The target is a PIN domain-containing protein from Moraxellaceae. Its binding site is a largely helical surface, rich in leucines and bordered by polar side chains and an acidic loop. The binder is a nanobody of 114 residues. All structures and outcomes described here are computed predictions, not measurements, and real binding may differ.

Target sequence: MYLLDTHIVIWLAQEPQKLNERLKALLLNKSIKVYFSTVNLWEVAIKKALGKADFDIDVKLLYQHLIENWYVQLPVLSRHCLLVQNLPLYHKDPFDKLIIAQTMSENFTLITKDTIIPQYPNLKLF

Starting nanobody: QVQLVESGGGLVQVGGSLRLSCVVSGSSLTLSPVGWYRQAPGKRREMVADIRNFLQIVYAGSVKGRFTISRDNAKKTSYLQMNNVKPEDTGVYYCRLQRGGEYWGQGTQVTVSS

Co-folded model of the target and the binder:
Amino acid sequence: MYLLDTHIVIWLAQEPQKLNERLKALLLNKSIKVYFSTVNLWEVAIKKALGKADFDIDVKLLYQHLIENWYVQLPVLSRHCLLVQNLPLYHKDPFDKLIIAQTMSENFTLITKDTIIPQYPNLKLF
Amino acid sequence: QVQLVESGGGLVQVGGSLRLSCVVSGSSLTLSPVGWYRQAPGKRREMVADIRNFLQIVYAGSVKGRFTISRDNAKKTSYLQMNNVKPEDTGVYYCRLQRGGEYWGQGTQVTVSS
Repeated sequence: MYLLDTHIVIWLAQEPQKLNERLKALLLNKSIKVYFSTVNLWEVAIKKALGKADFDIDVKLLYQHLIENWYVQLPVLSRHCLLVQNLPLYHKDPFDKLIIAQTMSENFTLITKDTIIPQYPNLKLF
Repeated sequence: QVQLVESGGGLVQVGGSLRLSCVVSGSSLTLSPVGWYRQAPGKRREMVADIRNFLQIVYAGSVKGRFTISRDNAKKTSYLQMNNVKPEDTGVYYCRLQRGGEYWGQGTQVTVSS
């Protein structure tokens, strides 16, 4: 089972040509369970509210499209937040830390392009 | 007010290529389904190519492998690349946007000559 990081969600919504063909094949396979986090939606909403000119994602539409395309919502649970306390200090971004904690807690595989992520010893990566 | 304006139609020889453009004003394209439809004289408007959500692109069987739909969200423009055109591709081509409702352009004529 897979969890999207927010950068992948943004590419999927705004710049899908940046996804490589292997990742596209995974995401188009309806027999594979792919989750998105409520943290993804939160980060997108913050980025939209900041008003950056090249960021054009409506978070309400994003949520609707994720559900309509069979992505499964992963809510933030207290167990995810508590696990963040035990993570190594490689990332400073609280969104990334929480996504990593969710991935580990659920024993999922993280879909990401982040080069720092491989430093986490017990994190499965796509 | 949402407006769709097609361009790039015209006369093209069998086996040739043509690129259609649809410029959208008054709305964002991001996360909005966009498509190209066509209507030959005396026939119903039919889907040619459609970008649904995310990675879902659908083509009519008669154009698959020959036509490519794309979009540029920053330019608010949808494209239809028509390659290896055939006489049956002749018709008026309409762009479509779905965002809280259905929006259509006025159409651009494509005529394939032998």

Residues are numbered sequentially along each chain, not by an antibody scheme. In the nanobody's CDR1 loop, S28 and T30 hydrogen-bond to target D56, while L31 rests against target A13, L61, L62 and H65. In CDR2, N53 hydrogen-bonds to target H65, F54 lies among target L12, A13, L62, H65, L66, N69 and Y71, and L55 meets target L12, L19, K24, L27 and L28. Framework residue N73 bonds to the backbone of target Q14. Each trial mutates the working design, the best nanobody so far.

## Trial 1: S28H

The binder carrying S28H in CDR1 is predicted to underperform the working design. Serine's small hydroxyl bonds to target D56, and a bulkier imidazole may disturb that arrangement. The variant cannot be placed reliably on the target, so its contacts are unknown.

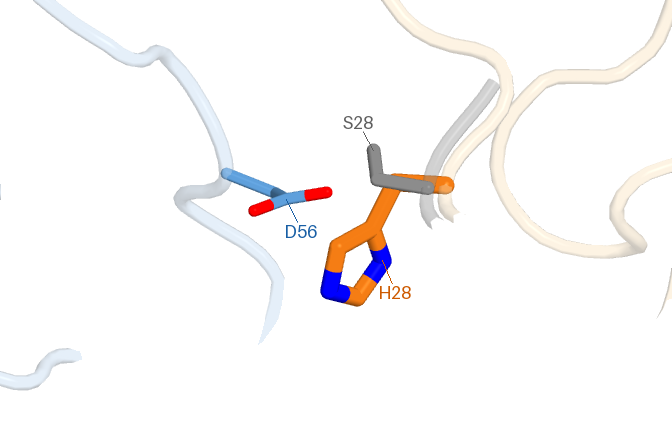
S28H beside target D56, with the old side chain in gray, the new one in orange and the target in blue. The close-ups each come from a single predicted structure, whose polar contacts are dashed; the text follows the consensus of the predictions, so the two can differ.

## Trial 2: S28L, T30V, F54Y, R99Y

The S28L, T30V, F54Y and R99Y variant is expected to lose much of its affinity. It gives up both hydroxyls that bond to target D56, adds one to the ring among the target's leucines, and replaces a CDR3 arginine that grazes target L61. No dependable complex emerges to show which change matters.

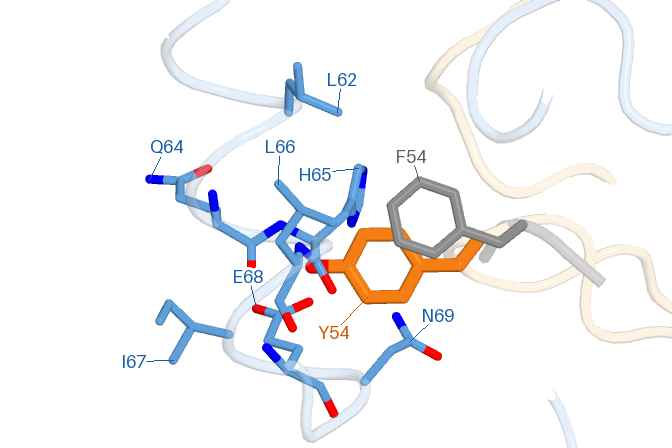
F54Y laid onto the earlier pose, near target L62, H65, L66 and N69.

## Trial 3: L31V, F54G

Under L31V and F54G, predicted affinity falls sharply. Both original side chains touch target A13, L62 and H65. Valine is shorter than leucine and glycine has no side chain, so lost hydrophobic packing is a likely cause, although the variant's placement is uncertain.

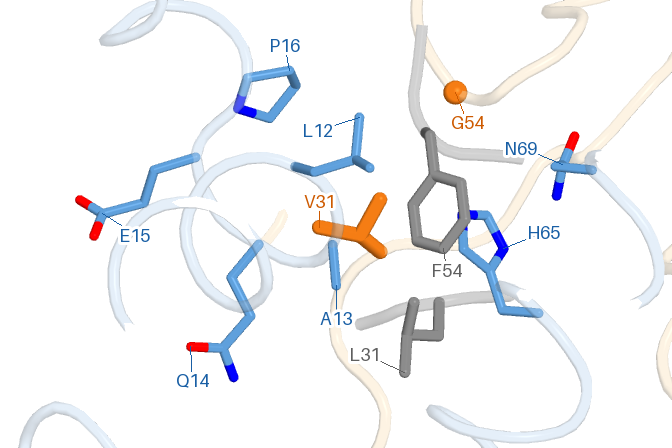
F54G and L31V with target L12, A13, H65 and N69.

## Trial 4: Q56G, I57T

After Q56G and I57T in CDR2, the binder shows a large loss in modelled affinity. The old contacts do not explain it: binder Q56 only brushes target N69, and binder I57 has no lasting partner. Glycine may loosen the loop, but there is no reliable new pose to examine.

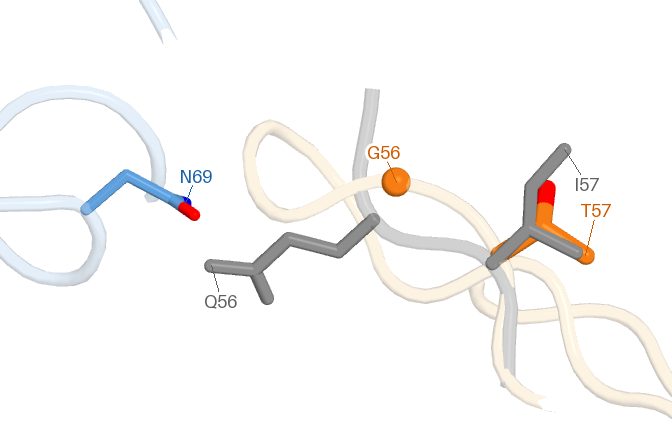
Q56G and I57T laid onto the earlier pose, with target N69.

## Trial 5: N53S

With N53S, the binder is expected to bind more tightly. Asparagine lies against target H65 and N69 but hydrogen-bonds only to H65, whereas serine bonds to both. The smaller polar group seems to fit this edge of the site better, and N53S enters the working design.

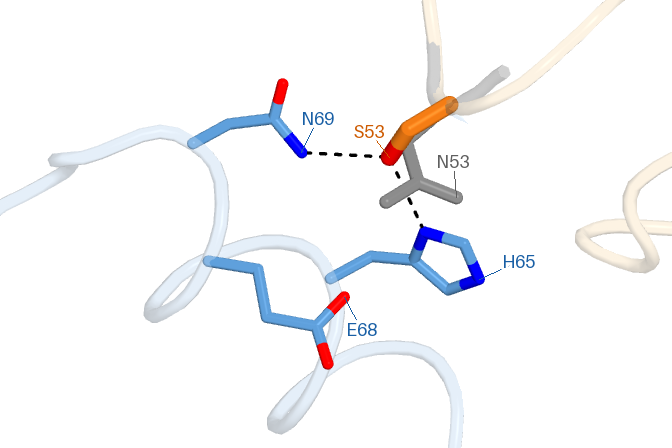
N53S with target H65, E68 and N69.

## Trial 6: L31Q, V34I

Carrying L31Q and V34I in CDR1, the binder is predicted to outperform the working design. Leucine's contacts with target A13, L61, L62 and H65 give way to glutamine packing against target I57, D58 and L61. Binder Q31 also hydrogen-bonds to the backbone of target D58, and its own backbone pairs with that of target A13.

Elsewhere, binder R99 gains a salt bridge to target D56, and binder S53 trades its bond to target H65 for packing. Glutamine's long, polar side chain plausibly suits the target loop, though binder I34, which makes no steady contact, may help indirectly. Both mutations are kept.

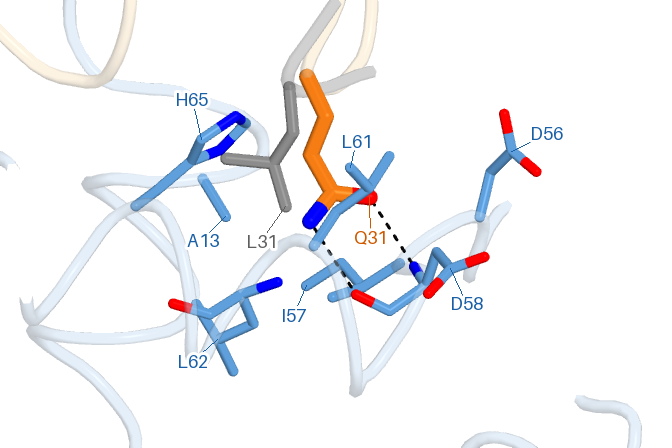
L31Q with target A13, I57, D58, L61 and H65.

## Trial 7: Q31L, S53N, L55I, Q98K

The Q31L, S53N, L55I and Q98K variant is predicted to lose considerable affinity. Positions 31 and 53 regain their starting contacts, giving up hydrogen bonds to target A13, D58, E68 and N69, and the salt bridge disappears. Isoleucine at 55 no longer reaches target L19, while binder K98 has no regular partner. These losses probably add up.

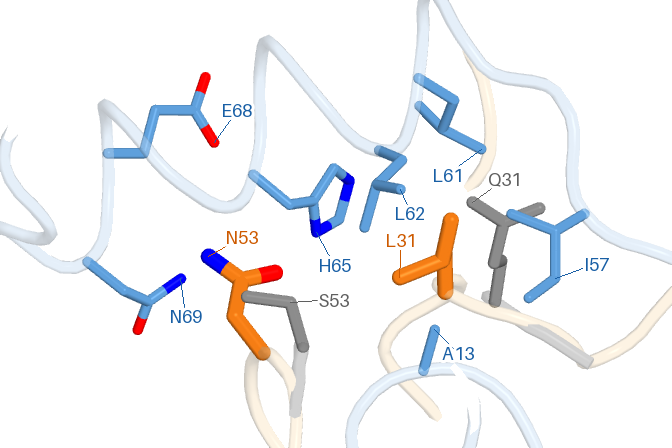
Q31L and S53N with target A13, L61, H65 and N69.

## Trial 8: S28T, T30I, L55D, R99E

Under S28T, T30I, L55D and R99E, computed affinity drops steeply. No trustworthy pose results, but the old contacts suggest two difficulties. Aspartate at 55 brings a charge to a patch of target leucines, and glutamate at 99 could repel target D56, which arginine attracts.

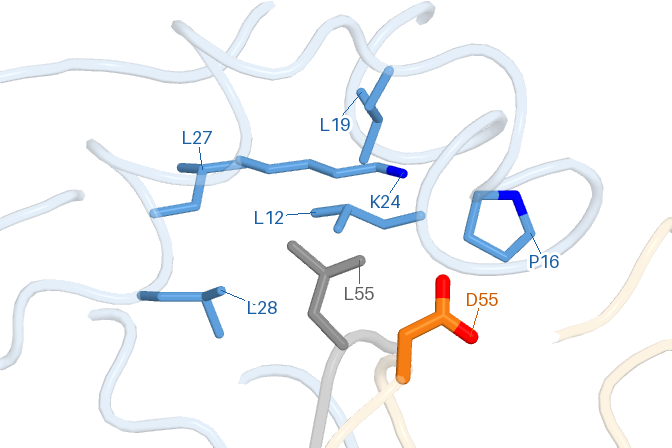
L55D laid onto the earlier pose, among target L12, L19, K24, L27 and L28.

## Trial 9: Q31L, I34V, S53N, Q98E

After Q31L, I34V, S53N and Q98E, the binder shows a predicted loss in affinity. This is the starting sequence plus Q98E, at a position without steady target contact. The bonds to target A13 and D58 and the salt bridge are gone, and binder N53 only grazes target H65 and N69. The result again supports the retained mutations as a group.

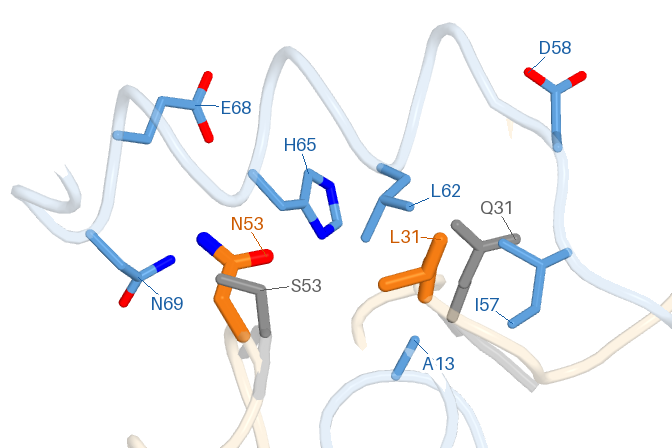
Q31L and S53N with target A13, D58, H65 and N69.

## Trial 10: T30I, F54Y

With T30I and F54Y, the binder is expected to bind much less tightly. Residue 30 still touches target Q14 and D56 but loses target I57. Residue 54 keeps its leucine neighbours but loses target N69 and Y71. Tyrosine's hydroxyl may fit poorly in this pocket, though its effect cannot be separated from that of T30I.

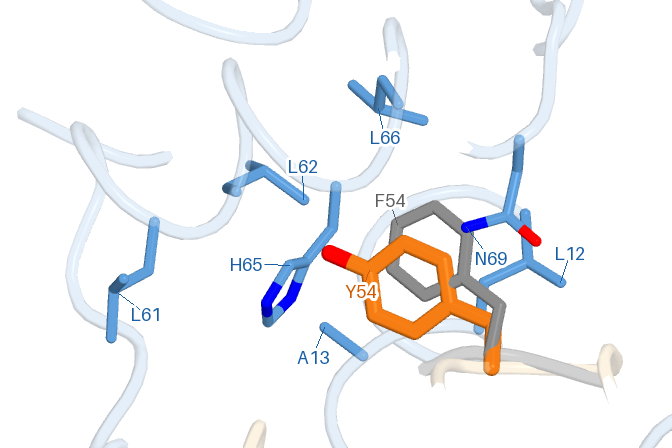
F54Y among target L12, A13, L62, H65 and L66.

## Trial 11: S28H

The binder carrying S28H is predicted to roughly match the working design. Histidine lies against target D56 in place of serine's hydrogen bond, and binder R99 loses its salt bridge. The mutation is not kept, but the contrast with trial 1 suggests that its cost depends on the surrounding sequence.

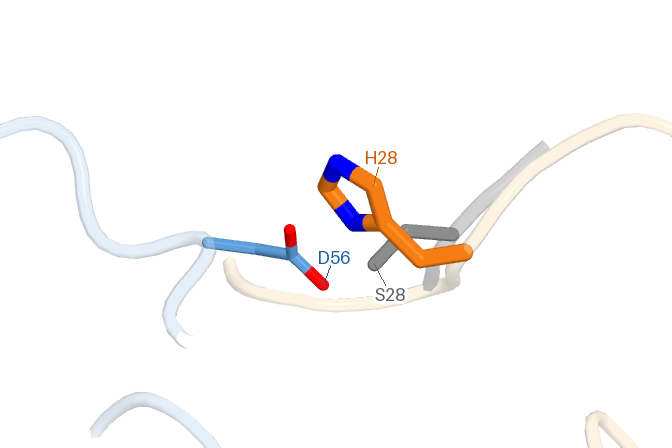
S28H beside target D56.

## Trial 12: Q31Y, S53N, F54M, L55P

The Q31Y, S53N, F54M and L55P variant is expected to lose a great deal of affinity. Four contacting residues change together, and the binding geometry becomes uncertain. Methionine lacks the flat ring that meets target H65 and L66, and proline may distort CDR2, but neither can be singled out.

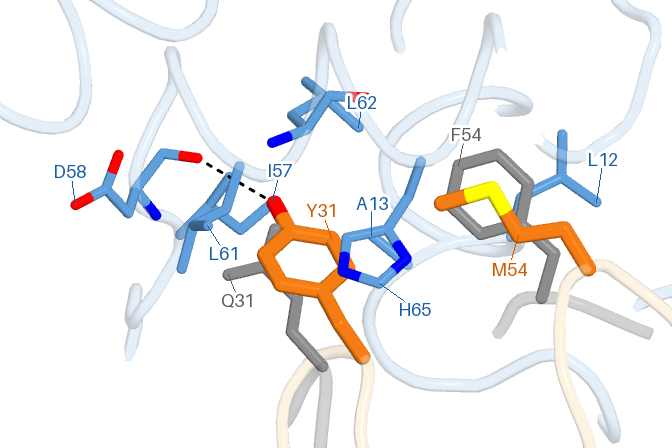
F54M and Q31Y with target L12, A13, D58, L62 and H65.

## Trial 13: S28H, S32F, Q56D, G100N

After S28H, S32F, Q56D and G100N, the binder shows a gain in predicted affinity. Binder H28 again replaces a hydrogen bond to target D56 with packing. Positions 32 and 100 make no steady contact before or after, and position 56 still only skims target N69. The salt bridge is lost, as is the packing of binder Q31 against target D58.

These contacts do not explain the gain. Since S28H alone is about neutral on this background, the other mutations probably contribute, perhaps through loop shape. All four are carried forward.

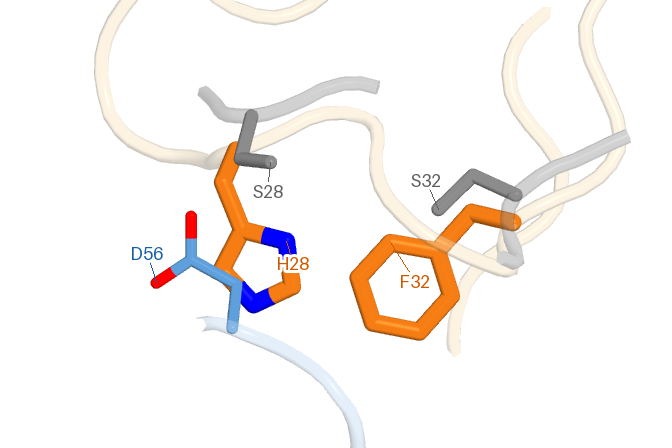
S28H and S32F with target D56.

## Trial 14: T30F, Q31M, S53T, F54T

Under T30F, Q31M, S53T and F54T, modelled affinity goes down. The nanobody docks differently: its F30 takes over the patch of target L12, A13, L62, H65 and L66 vacated by binder F54. Binder M31 moves to target K24 and L28, and both new threonines make only glancing contact. The exchange suggests that this patch favors an aromatic ring.

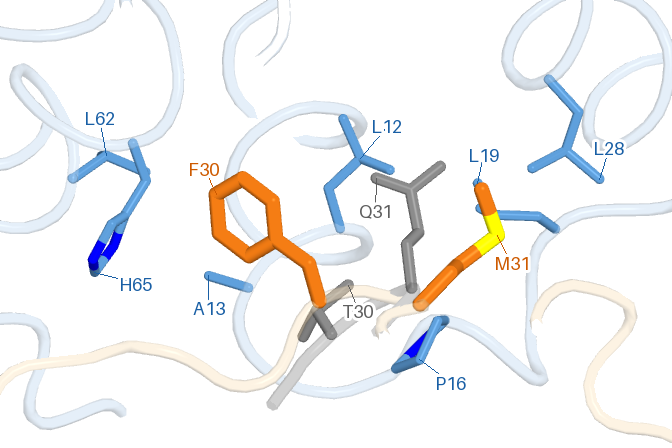
Q31M and T30F, with the old binder laid onto the new pose, near target L12, A13, L28, L62 and H65.

## Trial 15: H28G, T30I, Q31T, F54Y

With H28G, T30I, Q31T and F54Y, the binder is expected to bind far less tightly. It repeats the pair from trial 10, removes the ring touching target D56 and shortens the side chain reaching target D58. Any of these could contribute, and the new contacts cannot be assigned reliably.

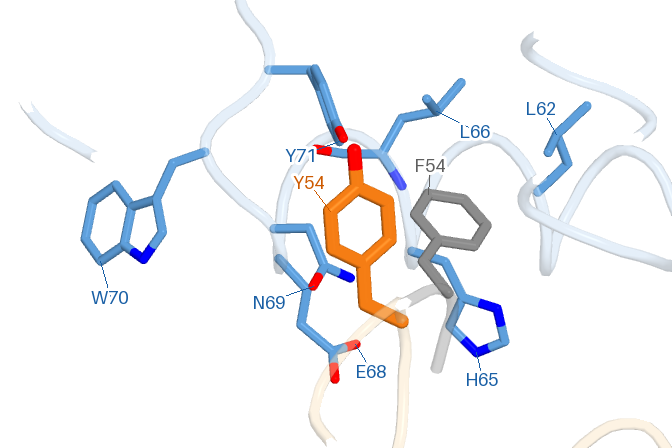
F54Y laid onto the earlier pose, near target L62, H65, L66, N69 and Y71.

## Trial 16: Q31S, S53N

Carrying Q31S and S53N, the binder is predicted to fall well short of the working design. Serine at 31 may be too short to reach the backbone of target D58, and asparagine at 53 reverses the change that gained a bond to target N69. Without a well-defined pose, both explanations remain tentative.

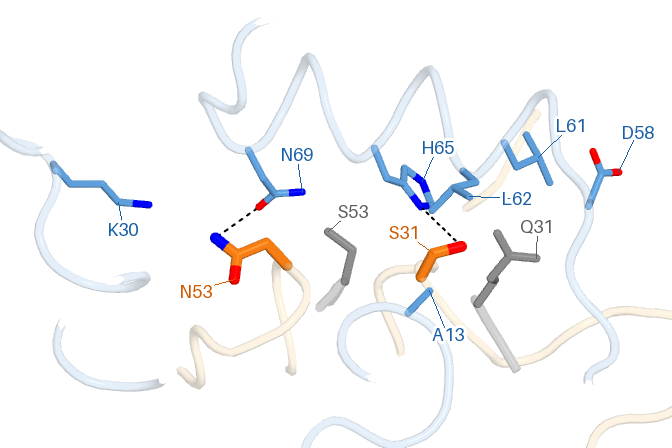
Q31S and S53N with target A13, D58, L61, H65 and N69.

## Trial 17: L29I, Q98N

The L29I and Q98N variant is predicted to gain affinity. Neither position 29 in CDR1 nor position 98 in CDR3 steadily touches the target, before or after. However, binder F32 now meets target L61, while binder T30 and Q31 lose contact with target I57 and H65, respectively. An indirect adjustment of CDR1 may account for the gain, and both mutations are kept.

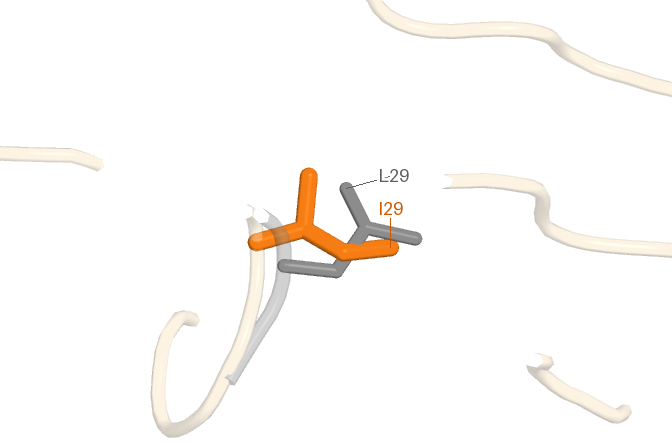
L29I, with no target residue close enough to be drawn.

## The resulting design

The best design overall is that of trial 17: QVQLVESGGGLVQVGGSLRLSCVVSGSHITQFPIGWYRQAPGKRREMVADIRSFLDIVYAGSVKGRFTISRDNAKKTSYLQMNNVKPEDTGVYYCRLNRNGEYWGQGTQVTVSS

It carries S28H, L29I, L31Q, S32F, V34I, N53S, Q56D, Q98N and G100N. It is predicted to bind far better than the starting nanobody, with moderate confidence in the modelled interface.

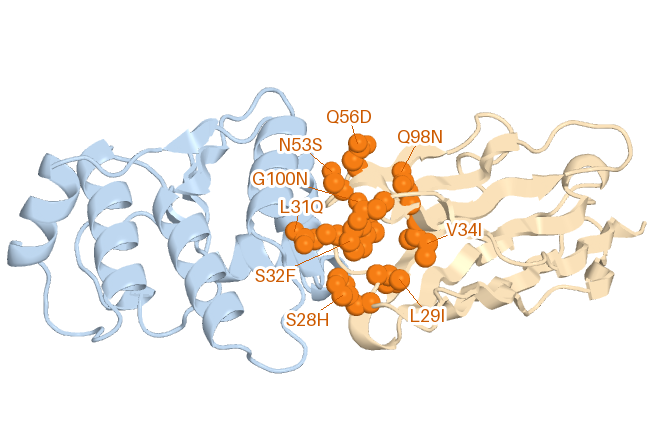
The final complex, with the target in pale blue, the binder in pale orange and side chains that differ from the start as orange spheres.

## What the target wants from a binder

The predictions favor a hydrophobic centre in CDR2: phenylalanine at 54 against target L12, A13, L62, H65 and L66, and leucine at 55 against target L12, L19, L27 and L28. Around it they favor polar groups of suitable length, with a small serine at 53 bonding to target N69 and a longer glutamine at 31 reaching the backbone of target D58. Binder H28 and T30 against target D56, binder F32 against target L61, and binder N73 bonded to target Q14 complete the interface.

The predictions discourage returning to asparagine at 53, replacing glutamine at 31, or disturbing binder T30, F54 or L55. Every variant that alters one of those last three fares worse, although always alongside other mutations. Removing the ring at 54, adding a hydroxyl to it, or placing a charge or proline at 55 looks especially risky. Residues with little direct contact also affect predicted affinity in both directions, perhaps by shaping the loops that present the binding side chains.